The target is an SHS2 domain-containing protein from Actinomadura viridis, possibly a single domain of it. Its binding site consists of several strands, a neighbouring helix and nearby loops.

Target sequence: MPHTADLRIEAWAPTLEGCVVETVRAMVAAFADLSGAAPAGTRVIDSAAGDAEGHVLNVLEEVIYLMDTAGELPRDVVVRRTPGGLRAECAMAGVADAVLIGAVPKAVSYHELSMTGRDDGWHGSVTLDV

Starting design, a 64-residue minibinder: DRDRDRDRRDFRDALRQFKYRFSREVLRNLNGFALLTRDGFVIIIFDDGQVFIFRYRDNRLRRL

Co-folded model of the target and the binder:
Amino acid sequence: MPHTADLRIEAWAPTLEGCVVETVRAMVAAFADLSGAAPAGTRVIDSAAGDAEGHVLNVLEEVIYLMDTAGELPRDVVVRRTPGGLRAECAMAGVADAVLIGAVPKAVSYHELSMTGRDDGWHGSVTLDV
Amino acid sequence: DRDRDRDRRDFRDALRQFKYRFSREVLRNLNGFALLTRDGFVIIIFDDGQVFIFRYRDNRLRRL
């Protein structure tokens, strides 16, 4: 059985929305440098979930999906609350224009996934299968 | 997997040592993230563009 590799993300921000943004930024930064990449338009990710972990999972999995199916990665993300949950508004760049600097994530692991609001702000912990 | 369990403990300890080096006021007021790899690198990026790269080895963080 082949071993899967893990990459761990720890993220923090004063709000849930900001912490989700930071998890997206972390995932991309782990494997891609987009600083020289041209814009590839915009994508919107709508997430409905019963908890904060579900929102993070929804958003990160959709980013992986867009990479796999459309060849795009977000170079910039803003997240806001909506009546249905959260919305991530992503300025995209083409993967073909990216410099790959790490192992490409395959999936978000459910193991030890957490998004917690505390007195010092929101904290996220995410494990990626790479 | 025992290797995964050890790696998880190492990641938590590395993050704890990192947080000890920064005041709670800084961490509360400056968004960011840390990437923790299995080979012991810890890369920390704040929204203001600051980047810190550490090696976690032998229970210690050492700045690169």
């Amino acid at each position: 059985m082949p071993h899967t590799a893990d990459l761990r993300i720890e993220a923090w921000a004063p709000t849930l929305e900001g912490c989700v943004v930071e998890t997206v930024r972390a995932m991309v930064a782990a494997f891609a440098d987009l600083s020289g990449a041209a814009p590839a338009g915009t994508r919107v990710i709508d997430s409905a979930a019963g908890d904060a972990e579900g929102h993070v999972l929804n958003v990160l999995e959709e980013v992986i999906y867009l990479m796999d199916t459309a060849g795009e990665l977000p170079r910039d993300v803003v997240v806001r609350r909506t009546p249905g949950g959260l919305r991530a508004e992503c300025a995209m760049a083409g993967v073909a224009d990216a410099v790959l600097i790490g192992a490409v994530p395959k999936a978000v692991s459910y193991h030890e996934l957490s998004m917690t609001g505390r007195d010092d702000g929101w904290h996220g912990s995410v494990t990626l299968d790479v | 997997d025992r290797d995964r369990d050890r790696d998880r403990r190492d990641f938590r300890d590395a993050l704890r040592q990192f947080k000890y080096r920064f005041s709670r006021e800084v961490l509360r007021n400056l968004n960011g993230f840390a990437l923790l790899t299995r080979d012991g690198f810890v890369i920390i990026i704040f929204d203001d563009g600051q980047v810190f790269i550490f090696r976690y080895r032998d229970n210690r963080l050492r700045r690169l």

The binder's first strand pairs with the backbone of target Arg8, Glu10 and Trp12, while its helix lies across their side chains. No experiments are involved: structures and binding outcomes alike are computed predictions. Each candidate is made from, and compared with, the working design, the best one so far.

## Candidate 1

Does the L36I variant bind more tightly than the starting design?

Prediction: Yes, more tightly, and it becomes the working design. On the binder's first strand, isoleucine keeps leucine's backbone hydrogen bond and packing with target Arg8. The contacts do not explain the gain, but isoleucine's preference for strands may contribute.

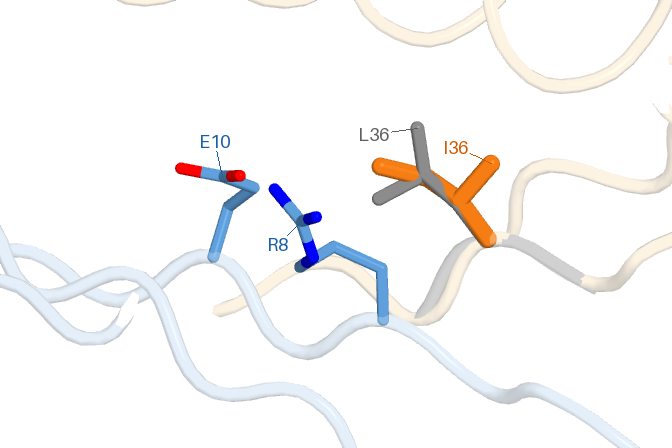
L36I, with the old side chain in gray, the new one in orange, and target Arg8 and Glu10 in blue. Each close-up shows one of several predicted models, with close polar atoms joined by dashes; the description keeps to bonds found in a majority of the models.

## Candidate 2

Relative to the working design, would F22Y with F33K raise or lower binding?

Prediction: Lower it sharply, most likely. No reliable pose emerges. Binder Phe22 has no steady target contact, whereas Phe33 reaches from the strand to target Ala11, Arg25, Ala26 and Ala29. Lysine probably suits that largely nonpolar patch poorly, though the edits are not tested separately.

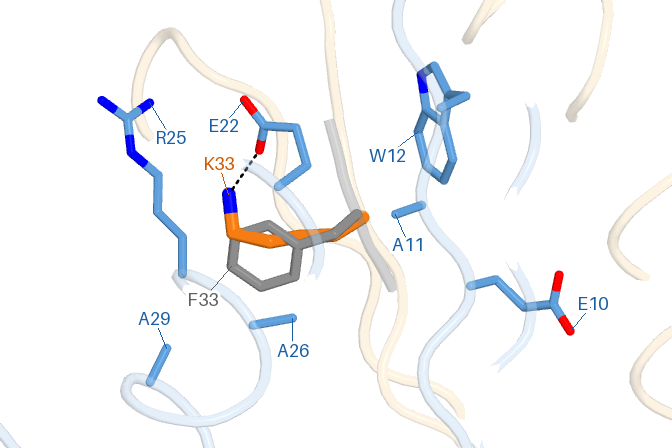
F33K with target Ala11, Arg25, Ala26 and Ala29.

## Candidate 3

With F22M and L30Y, is binding tightened or loosened?

Prediction: Loosened, by the look of it. Binder helix position 22 still lacks a steady contact, and loop position 30 keeps its backbone hydrogen bond to target Trp12. Binder Asp47 loses its salt bridge to target Arg25, a possible indirect cost.

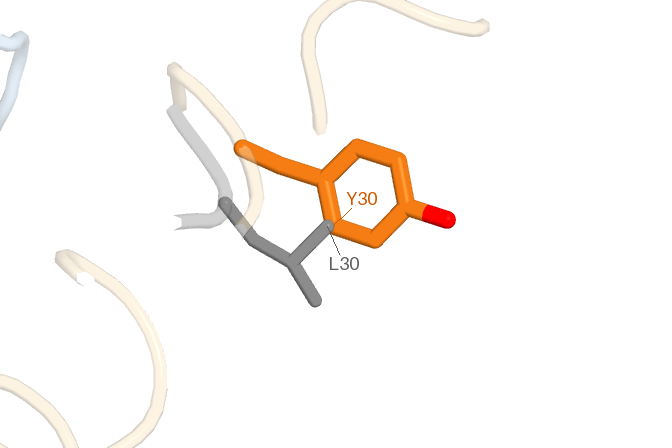
L30Y, with no target residue close enough to draw.

## Candidate 4

Does the variant with N31I and F46M bind more tightly than the working design?

Prediction: No, less tightly. In the binder's loop, Ile31 keeps asparagine's contacts with target Ala13 and Pro14 and adds Glu22. However, target Trp12 loses both its packing against position 46, on the binder's second strand, and its hydrogen bond with binder Leu30. Either loss could matter.

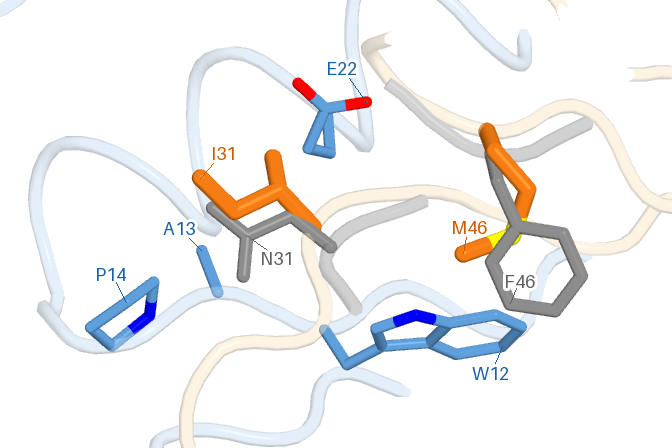
N31I and F46M with target Trp12, Ala13, Pro14 and Glu22.

## Candidate 5

Would F18H with A34K be expected to raise or lower binding?

Prediction: Lower it greatly, most likely. The binder cannot be placed with confidence. In the working design, helix residue Phe18 and strand residue Ala34 both contact target Glu10 and Trp12. A more polar ring and a long, charged side chain may disrupt this shared packing.

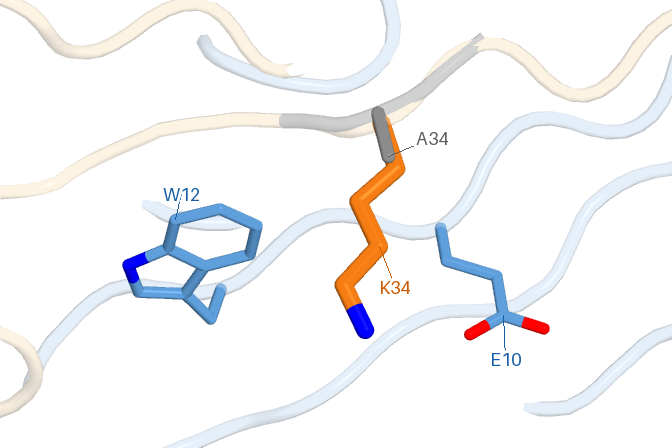
A34K with target Glu10 and Trp12.

## Candidate 6

With L15H, F33V and D47N, is binding tightened or loosened?

Prediction: Much loosened, it seems, with no dependable pose to inspect. The edits put a polar ring where binder Leu15 meets target Arg8 and Glu10, shrink binder Phe33, and remove the charge that pairs with target Arg25. Any of these could contribute.

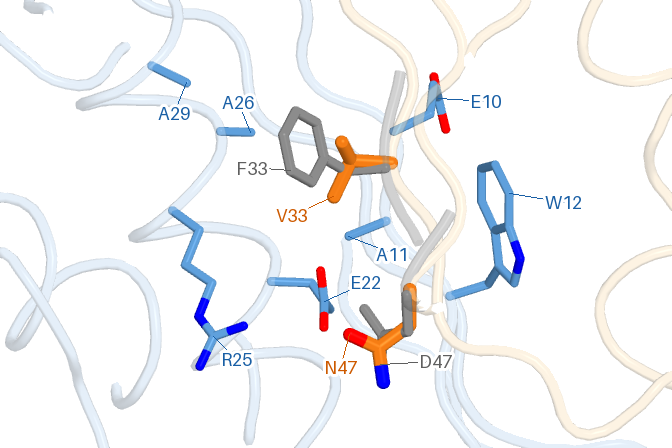
F33V and D47N with target Ala11, Glu22, Arg25, Ala26 and Ala29.

## Candidate 7

Does the variant with F22P, N31E and I36V bind more tightly?

Prediction: No, less tightly. Binder Pro22 gains contact with target Trp12, and binder Val36 preserves the contacts with target Arg8. But proline can distort a helix, and binder Glu31 brings a negative charge close to target Glu22, so strain and repulsion are both plausible.

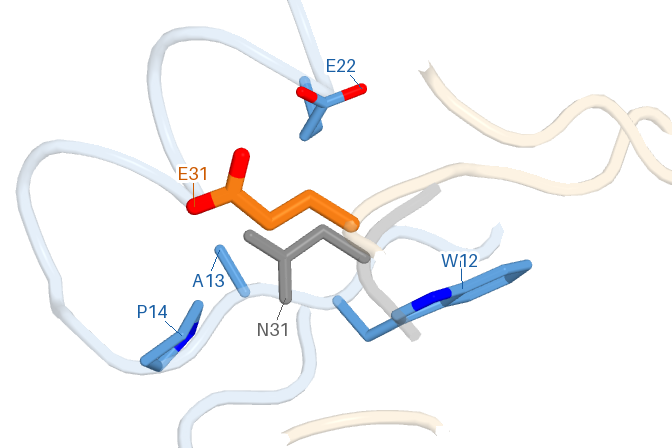
N31E with target Trp12, Ala13, Pro14 and Glu22.

## Candidate 8

Would L27K raise or lower binding?

Prediction: Neither; it would likely leave binding unchanged, so Leu27 stays. Neither side chain at this binder helix position touches the target steadily, which may be why a charge is tolerated.

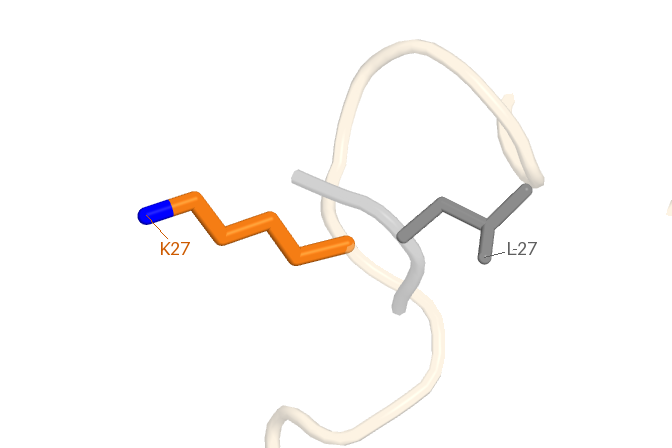
L27K, with the old binder laid onto the new pose and no target residue near enough to draw.

## Candidate 9

With F18Y, F22Y and L30Q, is binding tightened or loosened?

Prediction: Loosened, apparently. The binder shifts, and its position 18 loses contact with target Glu10 and Trp12, while position 22 remains uninvolved. Binder position 30 trades its hydrogen bond to target Trp12 for packing against Pro14. A poorer fit around Trp12 may be the cause.

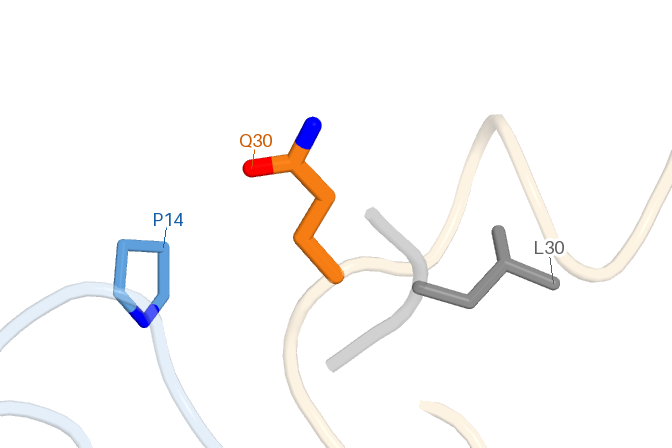
L30Q with target Pro14.

## Candidate 10

Does the variant with K19R, L30M and I36Q bind more tightly?

Prediction: No, about as tightly, and the edits are not kept. In a shifted pose, binder position 19 leaves the like charge of target Arg8 and grazes Trp12 and His123. Binder Met30 meets target Pro14 instead of bonding to Trp12, and binder Gln36 keeps only the backbone bond to target Arg8. Gains and losses may cancel.

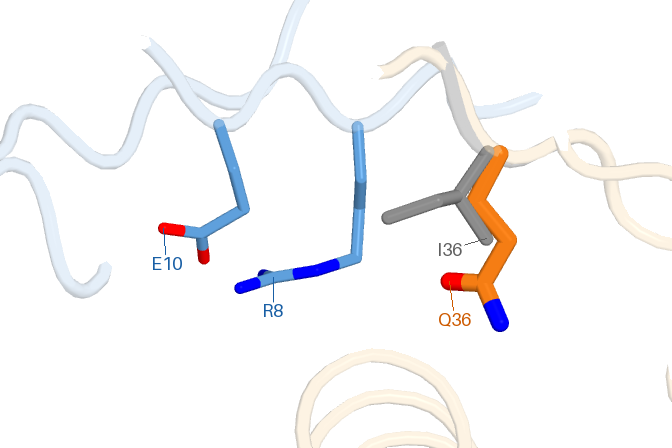
I36Q with target Arg8 and Glu10.

## Candidate 11

Would G32Q with F33L raise or lower binding?

Prediction: Lower it substantially, most likely, and the pose is uncertain. Binder Gly32 pairs backbone to backbone with target Trp12, where a side chain may not fit. Leucine may also cover the target's alanine-rich patch less fully than phenylalanine does.

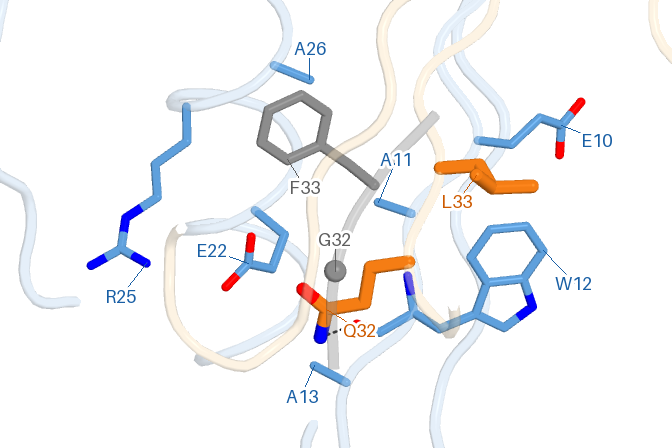
G32Q and F33L with target Ala11, Trp12, Ala13, Arg25 and Ala26.

## Candidate 12

With S23L and N31P, is binding tightened or loosened?

Prediction: Greatly tightened, by the look of it, and both edits join the working design. On the binder's helix, Leu23 rests against target His123, where serine has no steady contact. Binder Pro31 touches target Ala13 and Glu22 rather than Ala13 and Pro14, and binder Val26 gains a backbone hydrogen bond to target Trp12. Added packing and a stiffer loop may both help.

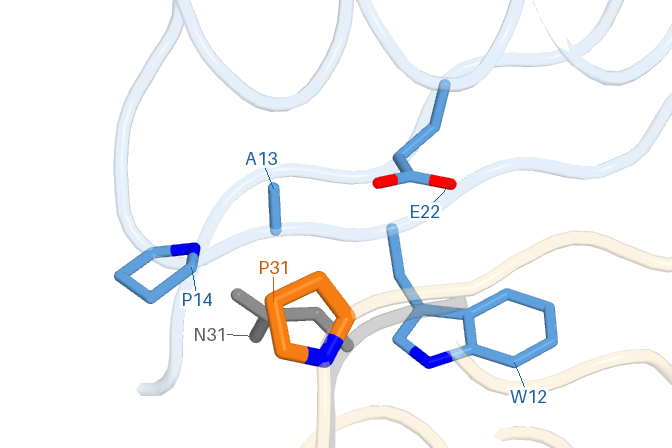
N31P with target Trp12, Ala13, Pro14 and Glu22.

## Candidate 13

Does the F33E variant bind more tightly than the working design?

Prediction: No, far less tightly, with no trustworthy pose. This edit isolates binder Phe33. Although target Arg25 offers a nearby positive charge, the patch it forms with Ala11, Ala26 and Ala29 appears to need a large nonpolar partner, consistent with the lysine, valine and leucine variants.

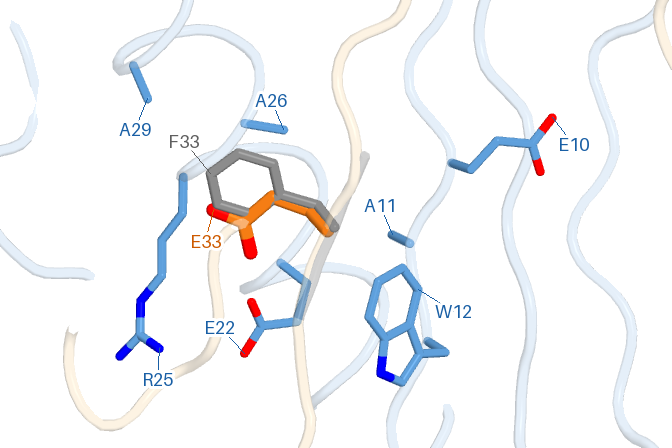
F33E with target Ala11, Glu22, Arg25, Ala26 and Ala29.

## Candidate 14

Would L15I be expected to raise or lower binding?

Prediction: Raise it, most likely, so it is carried forward. This binder helix position keeps its contact with target Arg8 and gives up Glu10. Meanwhile, binder Phe11 gains target Asp6 and Leu7, and binder Leu27 reaches target Gly121, suggesting that the helix sits better along its length.

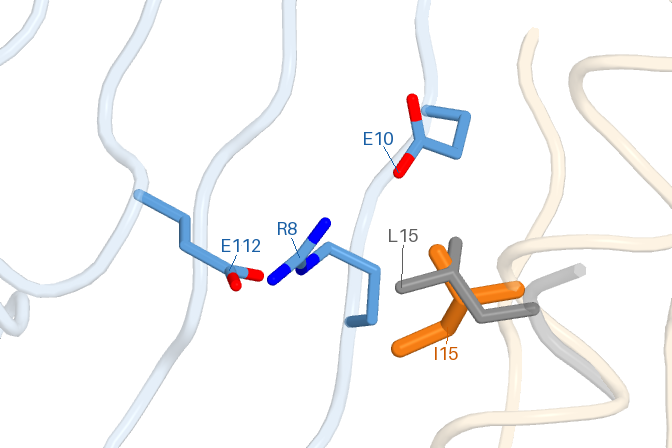
L15I with target Arg8, Glu10 and Glu112.

## Candidate 15

With P31F, is binding tightened or loosened?

Prediction: Greatly loosened, it appears. Phenylalanine touches target Trp12, Ala13 and Pro14, where proline touches Ala13 and Glu22, but binder Leu30 loses its hydrogen bond to target Trp12. That bond also disappears in the candidate carrying N31I, suggesting that loop shape matters more here than nonpolar bulk.

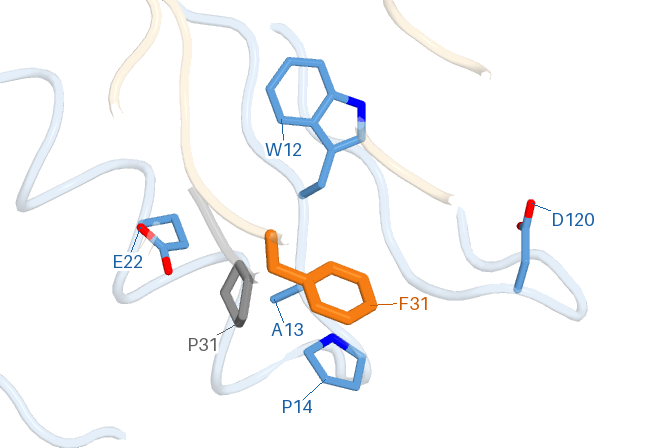
P31F with target Trp12, Ala13, Pro14, Glu22 and Asp120.

## Candidate 16

Does the variant with K19N and D47S bind more tightly?

Prediction: No, about as tightly, so the working design stands. Binder Lys19 packs against target His123 but lies near positive Arg8; binder Asp47 pairs with target Arg25 but lies near negative Glu22. Their neutral replacements only brush the target, perhaps shedding attraction and repulsion in similar measure.

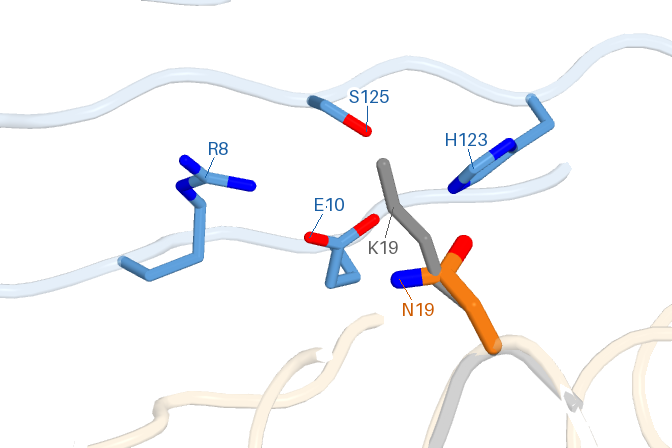
K19N with target Arg8, Glu10, His123 and Ser125.

## Candidate 17

Would F11W, V26L and F46M together raise or lower binding?

Prediction: Raise it, most likely, and all three are kept. On the binder's helix, the larger Trp11 retains target Asp6 and Arg8 and exchanges Leu7 for Thr127. Binder Leu26 and Met46 preserve the contacts with target Trp12, which Met46 does not do in candidate 4. Binder Arg12 also gains a salt bridge to target Glu112. No single edit can be credited.

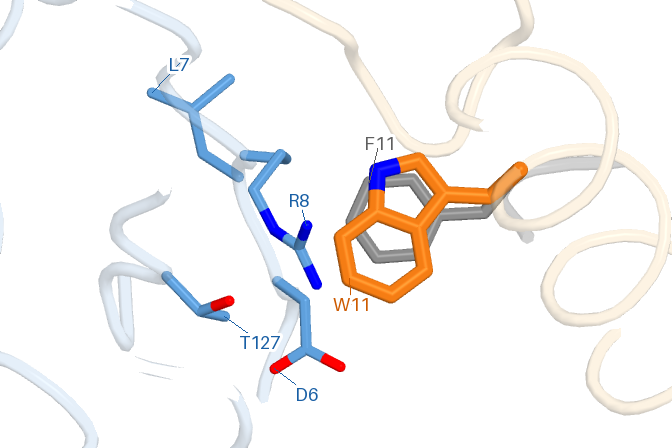
F11W with target Asp6, Leu7, Arg8 and Thr127.

## Candidate 18

With F18E, is binding tightened or loosened?

Prediction: Severely loosened, by the look of it. Binder position 18 loses its packing against target Glu10 and Trp12, the pose moves, and binder Trp11 and Arg12 lose contacts too. Glutamate is probably a poor substitute for a ring beside an acidic residue and a tryptophan.

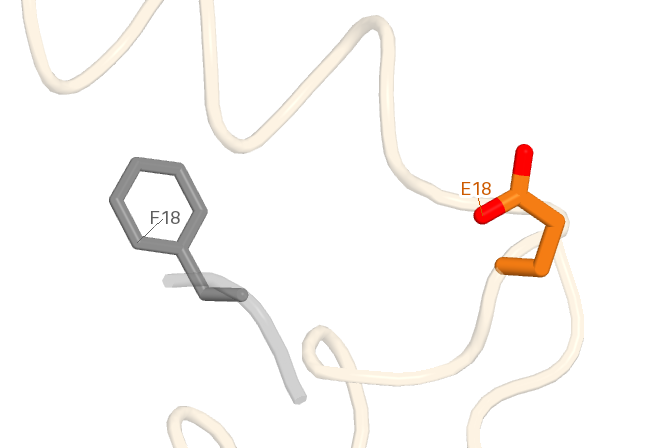
F18E, with the old binder overlaid on the new pose and no target residue close enough to draw.

## What the predictions favor

The best design overall is candidate 17, predicted to bind far better than the start. It carries F11W, L15I, S23L, V26L, N31P, L36I and F46M.

Final sequence: DRDRDRDRRDWRDAIRQFKYRFLRELLRNLPGFALITRDGFVIIIMDDGQVFIFRYRDNRLRRL

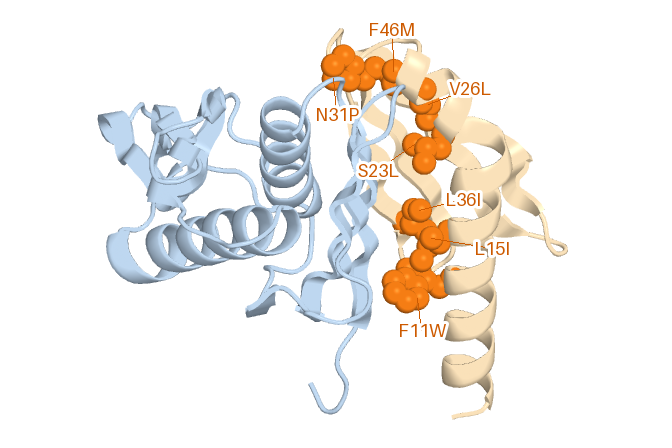
The final complex, with the target in pale blue, the binder in pale orange and side chains that differ from the start as orange spheres.

The predictions favor a binder strand whose Gly32, Ala34 and Ile36 pair with the backbone of target Trp12, Glu10 and Arg8, with binder Phe33 covering the alanine-rich patch. Keeping positions 32 and 34 small looks prudent, though both are enlarged only alongside other edits. In the preceding loop, proline is favored at 31.

Around target Trp12, the favored binder side chains are nonpolar: Phe18, leucines at 23, 26 and 27, Ile44 and Met46. Binder Trp11 and Ile15 cover target Arg8. Support for Trp11, Leu23, Leu26 and Met46 comes only from combined edits, and position 27 tolerates lysine when it is not in contact.

Above all, the predictions argue against replacing the binder's rings at 18 and 33 with charged side chains, or its proline at 31 with a bulky ring.